Side-chain swaps in a nanobody against a MalT-like TPR protein

The target is a MalT-like TPR region domain-containing protein from Eubacteriales: MSKIDEFEQKIIKHGMTDEDFLEYGKLLKRVRGNLLKRQHCYTTAIQFSDEYAEQAVKLIQYGLENFEDGWFSTYTSYLYIGHIYEKARNYRKAYESYLLAKDALELNREEYVNELSKDLLWVKLHIDSFCYSAELEDYYSCYLATDEFSRAFVNSEFRLAVANIIISLHHGRTDEAKRSLAIAKEICEPHYRGKLHSILAKHKYYESLNATPESITFVKSIQI

The starting binder is a nanobody: DVQLVESGGGLVQPGGSLRLSCAASGRGLFVNTFGWFRQAPGKAREFVVAIDVFNRTYDAVSLEGRFTISRDNAKNTVYLQINSLRPEDTAVYYCASGFLEPGADPADPDEYDYWGQGTLVTVSS

Structure prediction before any mutation:
């Protein structure tokens, strides 16, 4: 096992101090190429991010700041920062990071933009307390443009269903909202079990200013 | 390099449950995505479930939530819990591991660099 591998195993177990950042910087000098240096940073960071989220983000940012490289490692770095913040339930910082990941993409990368819309949609919903926004509808459209099998996962179907409830209620499409609610209840992610009613109740207060009487009646009738 | 060894297969009755294990060994430097695939006789290899570096799971909707992946990092072991077993679940189950870059499809077997030898699950009365 190389010296850098041994050091990475240590910080995966214990996180990183300021002294560890200095030592890691010295070890990274021996790695050939800025792409690989960045890869060392973000692949190591994600292995300890559950317990040390701030330190993990700092390590990825260190790679971004010190080792200039192309669009893909820049996109991956910001995407991973977004995932770390999302898991820590810091949805605003997750969203900001995903927007930076989007900025790293060039024209002709529509596939990556559409895939990233999955992440943007979900964190935006949390920031907006599951209320309608025009951005939500844009992200939803891009998410639908992904491959068929990209939407065939349980988490993808649940999140699309939740977004469509909110979008449909905003536009007065009560029948469509009912169909999406049935899907969301059946395939509800574990974290959101028992919380779906509370999520939709917040929508009720927001939509009272913009909703049809039928939509308001439907929201009041929801049992979860 | 990474080496994967599946265990826990066997003969079970319909409606039963089974827990498969995948012991990973090797360098352990990179956190990989782990996937479970299965192959019934005369059929193509089929994606079952995956878990990524962020512990997000990718469950095939067609399997109706009967398959649950989990990871124990202390033991370098990944598990597949199979509930409500049906005769059509009879297959060789393979553990796979690979570093999947953003945008990669966890259901695509070509994204995985390392494969176990498989463990047979037979569901019959």
């Amino acid at each position: 096992m190389s010296k850098i591998d041994e050091f990475e195993q240590k910080i995966i177990k214990h996180g990183m101090t300021d002294e560890d950042f200095l030592e890691y910087g010295k070890l990274l000098k021996r790695v050939r190429g800025n792409l690989l240096k960045r890869q060392h940073c973000y692949t190591t960071a994600i292995q300890f991010s559950d317990e040390y989220a701030e330190q993990a983000v700092k390590l990825i940012q260190y790679g971004l700041e010190n080792f200039e490289d192309g669009w893909f490692s820049t996109y991956t770095s910001y995407l991973y920062i977004g995932h770390i913040y999302e898991k820590a339930r810091n949805y605003r910082k997750a969203y900001e990071s995903y927007l930076l990941a989007k900025d790293a993409l060039e024209l002709n990368r529509e596939e990556y933009v559409n895939e990233l819309s999955k992440d943007l949609l979900w964190v935006k919903l949390h920031i907006d307390s599951f209320c309608y926004s025009a951005e939500l509808e844009d992200y939803y459209s891009c998410y639908l443009a992904t491959d068929e099998f990209s939407r065939a996962f349980v988490n993808s179907e649940f999140r699309l269903a939740v977004a469509n409830i909110i979008i449909s209620l905003h536009h007065g499409r009560t029948d469509e909202a009912k169909r999406s609610l049935a899907i969301a209840k059946e395939i509800c992610e574990p974290h959101y079990r028992g919380k779906l009613h509370s999520i939709l109740a917040k929508h009720k207060y927001y939509e009272s200013l913009n909703a049809t009487p039928e939509s308001i009646t439907f929201v009041k009738s929801i049992q979860i | 390099d990474v080496q994967l060894v599946e265990s826990g297969g066997g003969l079970v009755q319909p409606g039963g449950s089974l827990r498969l294990s995948c012991a990973a060994s090797g360098r352990g430097l990179f956190v990989n995505t782990f996937g479970w695939f299965r192959q019934a006789p005369g059929k193509a290899r089929e994606f079952v479930v995956a878990i990524d570096v962020f512990n997000r799971t990718y469950d095939a909707v067609s399997l109706e939530g009967r398959f649950t992946i989990s990871r124990d990092n202390a033991k370098n072991t990944v598990y597949l819990q199979i509930n409500s077993l049906r005769p059509e679940d009879t297959a060789v189950y393979y553990c796979a591991s690979g570093f999947l870059e953003p945008g990669a499809d966890p259901a695509d077997p070509d994204e995985y660099d390392y494969w176990g030898q498989g463990t047979l699950v037979t569901v019959s009365s």

Residues are numbered sequentially along each chain, not by an antibody scheme. The site is mostly helical. Binder CDR1 meets target Q47, while CDR2 reaches target I46, Y80, H83 and D119. CDR3 lies against target T43, F149 and the surface from F72 to Y80. CDR2, CDR3 and the framework converge on target A152 to N155.

All structures and binding effects described here are predicted by computation, not measured. Each trial is compared with the template, the best design so far, and every swap is in the binder.

1. T57R replaces a CDR2 threonine that makes a backbone hydrogen bond to target N155. Predicted binding is greatly reduced, and the starting design remains the template. The variant has no reliable pose, so its contacts cannot explain the loss.

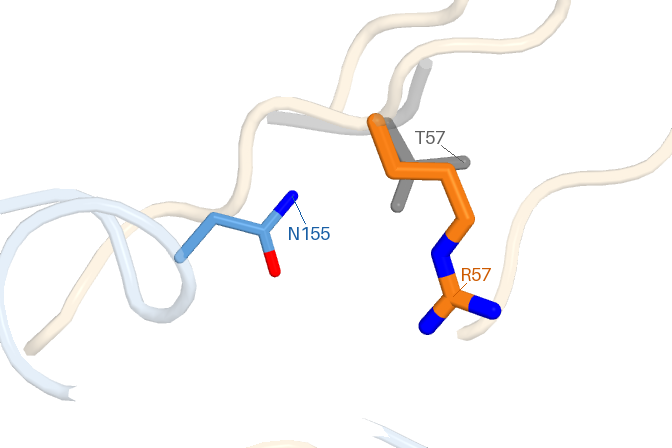
T57R overlaid on the template's pose near target N155, with the old side chain gray, the new one orange and the target blue. Throughout, dashed lines are the polar contacts of just the one model drawn; only those that persist from model to model count as bonds in the text.

2. F30R+T57R+E111K alters all three CDRs. Binder F30 grazes target T43 and Q47, T57 bonds to target N155, and E111 has no steady partner. The variant ranks far better and becomes the template. Binder R30 forms salt bridges with target D5 and E8, R57 keeps the backbone bond, K111 stays unengaged, and P102 gains target Y75. Charge pairing is a plausible contributor, but no swap is isolated. T57R is evidently tolerable in this company.

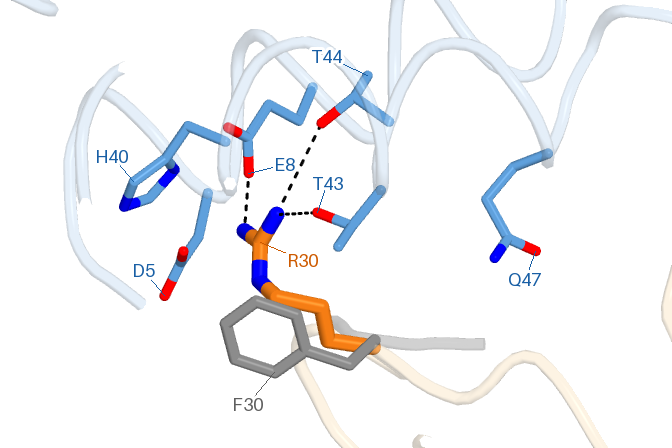
F30R among target D5, E8, T43 and Q47.

3. In G28T+F99Q+D105A, the outgoing G28 brushes target M1, F99 rests against target Y42, T43 and Y80, and D105 meets target F149. This design ranks far lower and is dropped. Binder A105 keeps its contact, but T28 and Q99 find no steady partners. The pose shifts, taking framework F47 off target F153 and moving the backbone bond of binder R57 to target V154. Losing the aromatic ring at position 99 may remove an anchor.

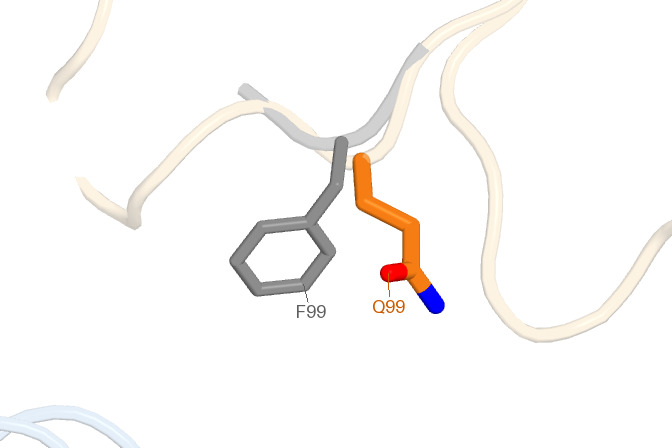
F99Q, with the template overlaid on the new pose and no target residue near enough to draw.

4. L29T+R30Q+F54V replaces a leucine skimming target Q9, the arginine paired with target D5 and E8, and a phenylalanine nestled among target I46, Y80, H83 and I84. Predicted binding is sharply reduced, so the template stands. No dependable pose emerges. Valine may be too small to fill the ring's place, although the other swaps could contribute.

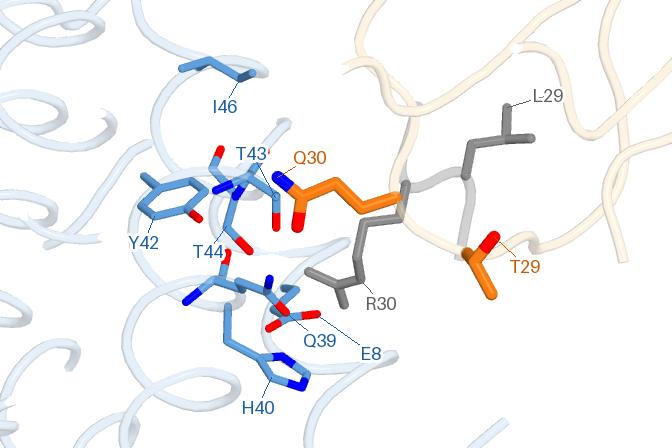
R30Q and L29T overlaid on the template's pose near target E8, H40 and T43.

5. N55L changes a CDR2 asparagine lying against target K87. The result ranks far worse and is not kept. Its placement is uncertain, but leucine may suit this spot beside a charged residue poorly, or disfavor a loop turn that asparagine allows.

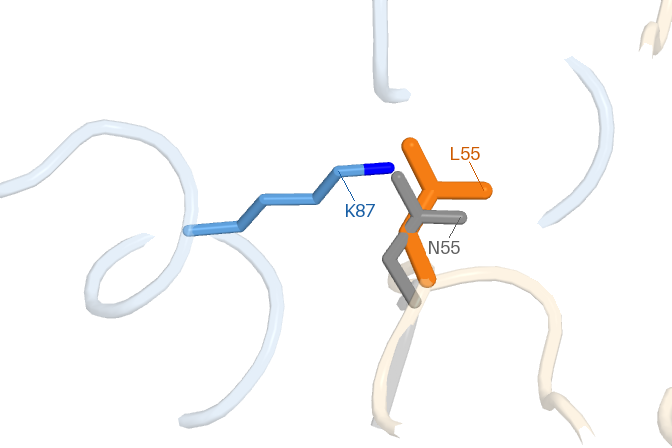
N55L overlaid on the template's pose beside target K87.

6. N32F+N55R+Y58M exchanges residues that respectively hydrogen-bond to target Y80, lean on K87 and contact F153. Predicted binding is greatly reduced, and the swaps are discarded. Without a trustworthy pose, added bulk at binder positions 32 and 55 and the lost ring at 58 all remain possible causes.

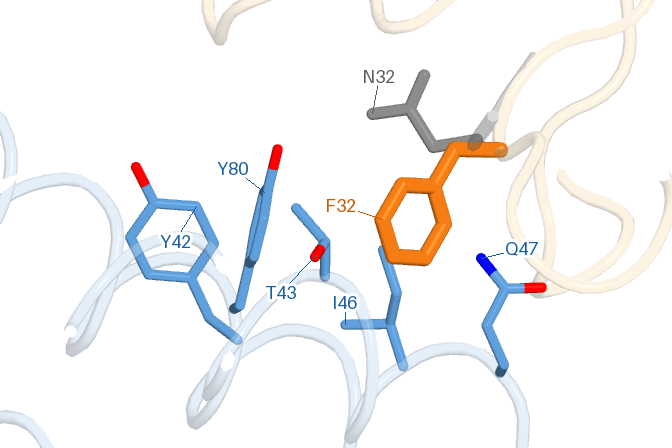
N32F overlaid on the template's pose near target Y42, I46 and Y80.

7. G28N+N32E+N55G acts on the glycine near target M1 and the asparagines contacting target Y80 and K87. Predicted binding is improved, and all three swaps enter the template. Binder N28 hydrogen-bonds to target Q9 and Q47, and binder R30 gains a salt bridge with target E51. The new E32 has no steady contact, and G55 only grazes target K87. The added polar bonds may outweigh the lost one, and glycine, like asparagine, may accommodate a turn.

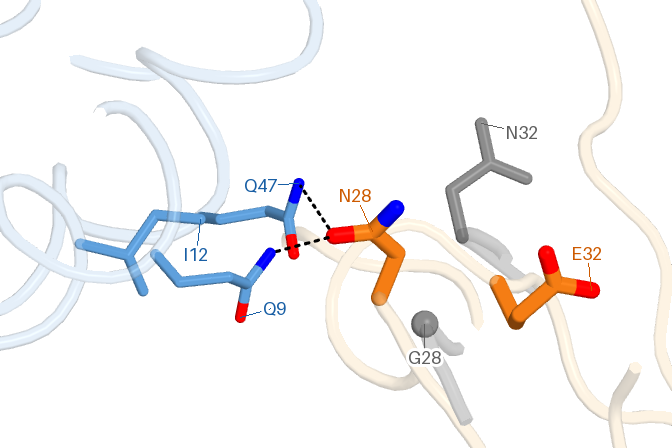
G28N and N32E near target Q9, I12 and Q47, with the template overlaid on the new pose.

8. G55R+P102I+P106L replaces the glycine beside target K87 and two CDR3 prolines. Binder P102 sits among target F72, Y75, T76, L79 and Y80, and P106 rests on target F153. The variant ranks far lower, leaving the template in place. It cannot be positioned reliably, perhaps because the prolines shape CDR3 as well as fitting against aromatic rings.

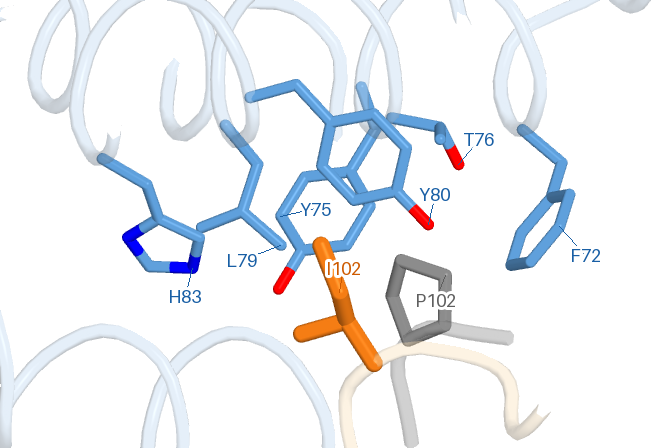
P102I overlaid on the template's pose among target F72, Y75, T76, L79 and Y80.

9. V53N+G55A+P102I combines the same swap at the closely surrounded P102 with changes to V53, which skims target I46 and K87, and G55, which skims the latter. Predicted binding is much reduced, and nothing is carried forward. The pose is again unresolved. Suspicion falls on the shared P102I, but both trials also remove G55.

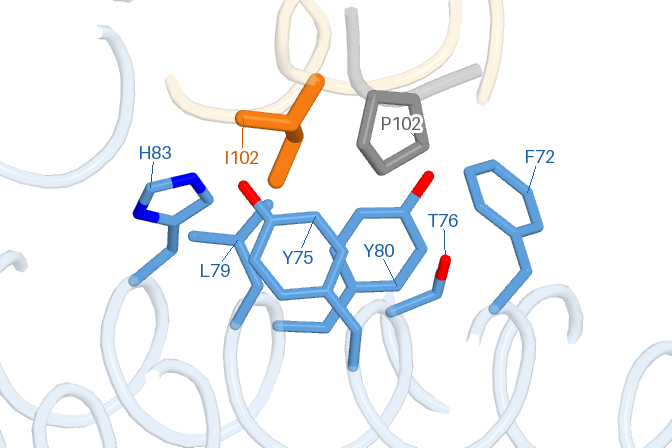
P102I set on the template's pose beside target Y75, L79, Y80 and H83.

10. V53P alone replaces the valine lightly touching target I46 and K87. This design ranks higher and becomes the template. Proline makes the same faint contacts, while binder V31 gains packing against target T43. The benefit may therefore come from restraining the CDR2 backbone.

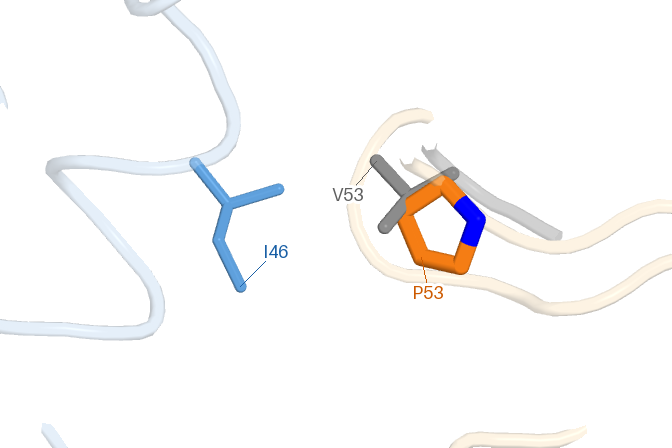
V53P beside target I46.

11. R30G removes an arginine that now lies against target Q47, hydrogen-bonds to its backbone and pairs with target E51. Predicted binding is essentially unchanged, and the template keeps R30. Glycine only brushes target I46 and Q47, while binder P53 settles against target I46. The arginine's contacts thus appear dispensable in this background.

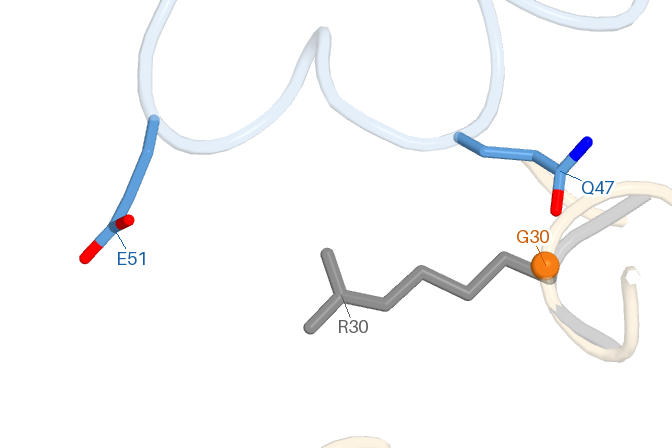
R30G near target Q47 and E51.

12. P53V+R57T+D105G restores two starting residues and trims a third. Binder P53 grazes target I46 and K87, R57 bonds to target N155, and D105 contacts target F149. The combination ranks far worse and is set aside. Binder V53 packs against target I46, but T57 and G105 retain only glancing contacts. Although binder A107 and D108 reach target F149, R27 loses target M1 and D5, and N28 loses its bond to target Q9. These distant losses suggest that the swaps unsettle CDR1 indirectly.

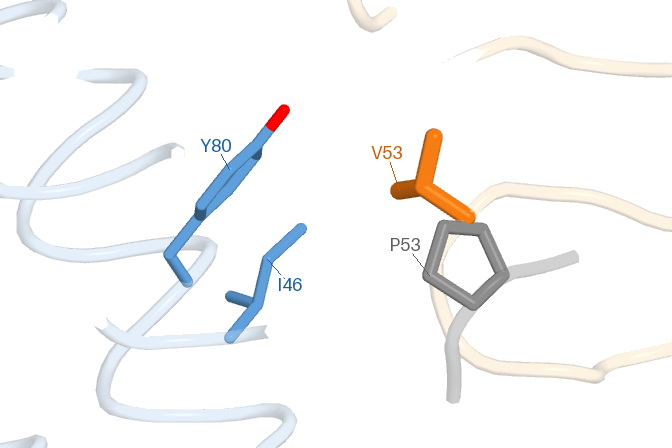
P53V near target I46 and Y80.

13. P53Y puts an aromatic ring in place of the proline skimming target I46 and K87. Predicted binding is greatly reduced, so proline stays. Tyrosine contacts target I46, Y80 and H83 and hydrogen-bonds to the histidine, while binder F54 trades target I46 and Y80 for E86 and K87. The tyrosine probably pushes its neighbor from a hydrophobic seat toward a charged surface.

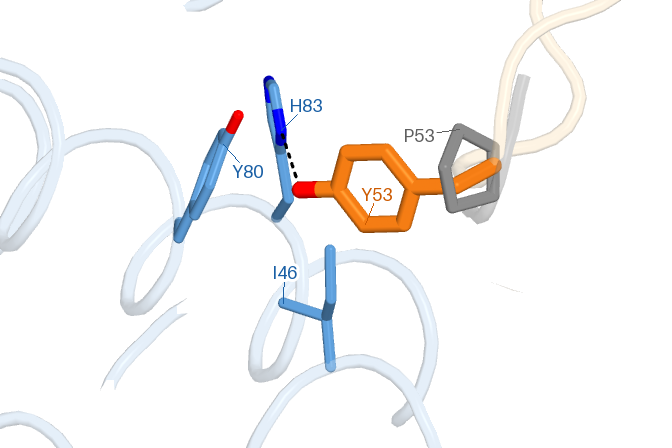
P53Y among target I46, Y80 and H83.

14. R56K+F99L+P106F changes an arginine that hydrogen-bonds to target H83 and pairs with D119, a phenylalanine on target T43, and a proline on target F153. The design ranks far lower and is not adopted. No credible pose results. Lysine may not reproduce arginine's bonding geometry, or the CDR3 swaps may spoil the fit.

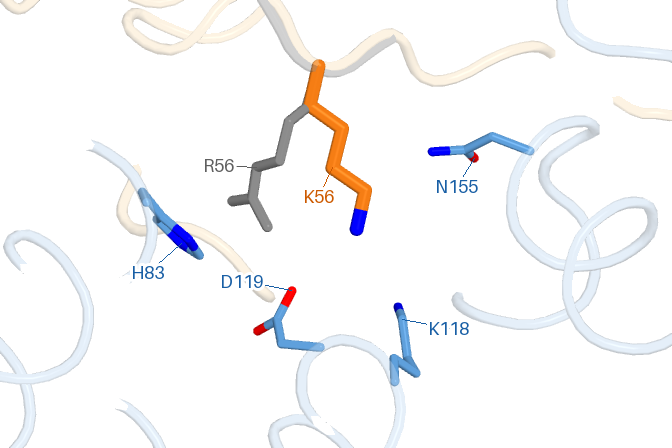
R56K overlaid on the template's pose near target H83, K118, D119 and N155.

The best design comes from trial 10. It carries G28N+F30R+N32E+V53P+N55G+T57R+E111K, ranks far better than the start, and has a confidently predicted interface.

Its sequence is: DVQLVESGGGLVQPGGSLRLSCAASGRNLRVETFGWFRQAPGKAREFVVAIDPFGRRYDAVSLEGRFTISRDNAKNTVYLQINSLRPEDTAVYYCASGFLEPGADPADPDKYDYWGQGTLVTVSS

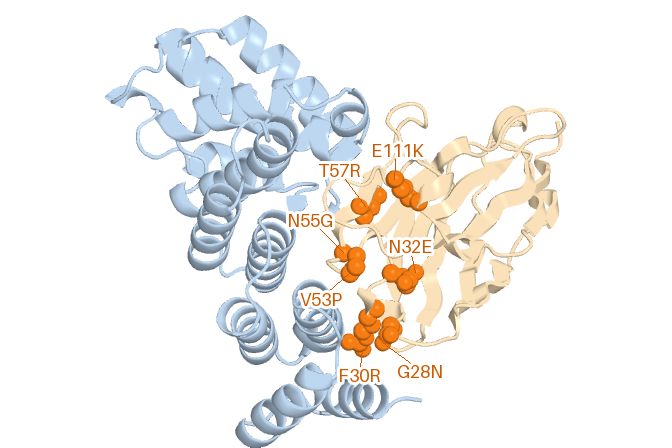
The final complex, with the target pale blue, the binder pale orange and side chains that differ from the start as orange spheres.

The predictions favor keeping the original core: aromatic F54 against target I46, Y80, H83 and I84, R56 at target H83 and D119, aromatic F99 at target T43, and compact P102 against target F72 to Y80. Binder F47, Y58, V61, P106 and A107 surround target F153, supported by backbone bonds to target A152 and V154. Because the core residues that change do so only in combinations, their individual requirements remain inferences.

Around this core, the predictions favor a polar CDR1, with N28 bonding to target Q9 and Q47, although arginine at 30 appears optional. In CDR2 they favor proline at 53 and accept glycine or asparagine at 55. They argue against leucine at 55, against a large ring at 53 that displaces F54, and, less certainly, against replacing F99 or the CDR3 prolines at 102 and 106.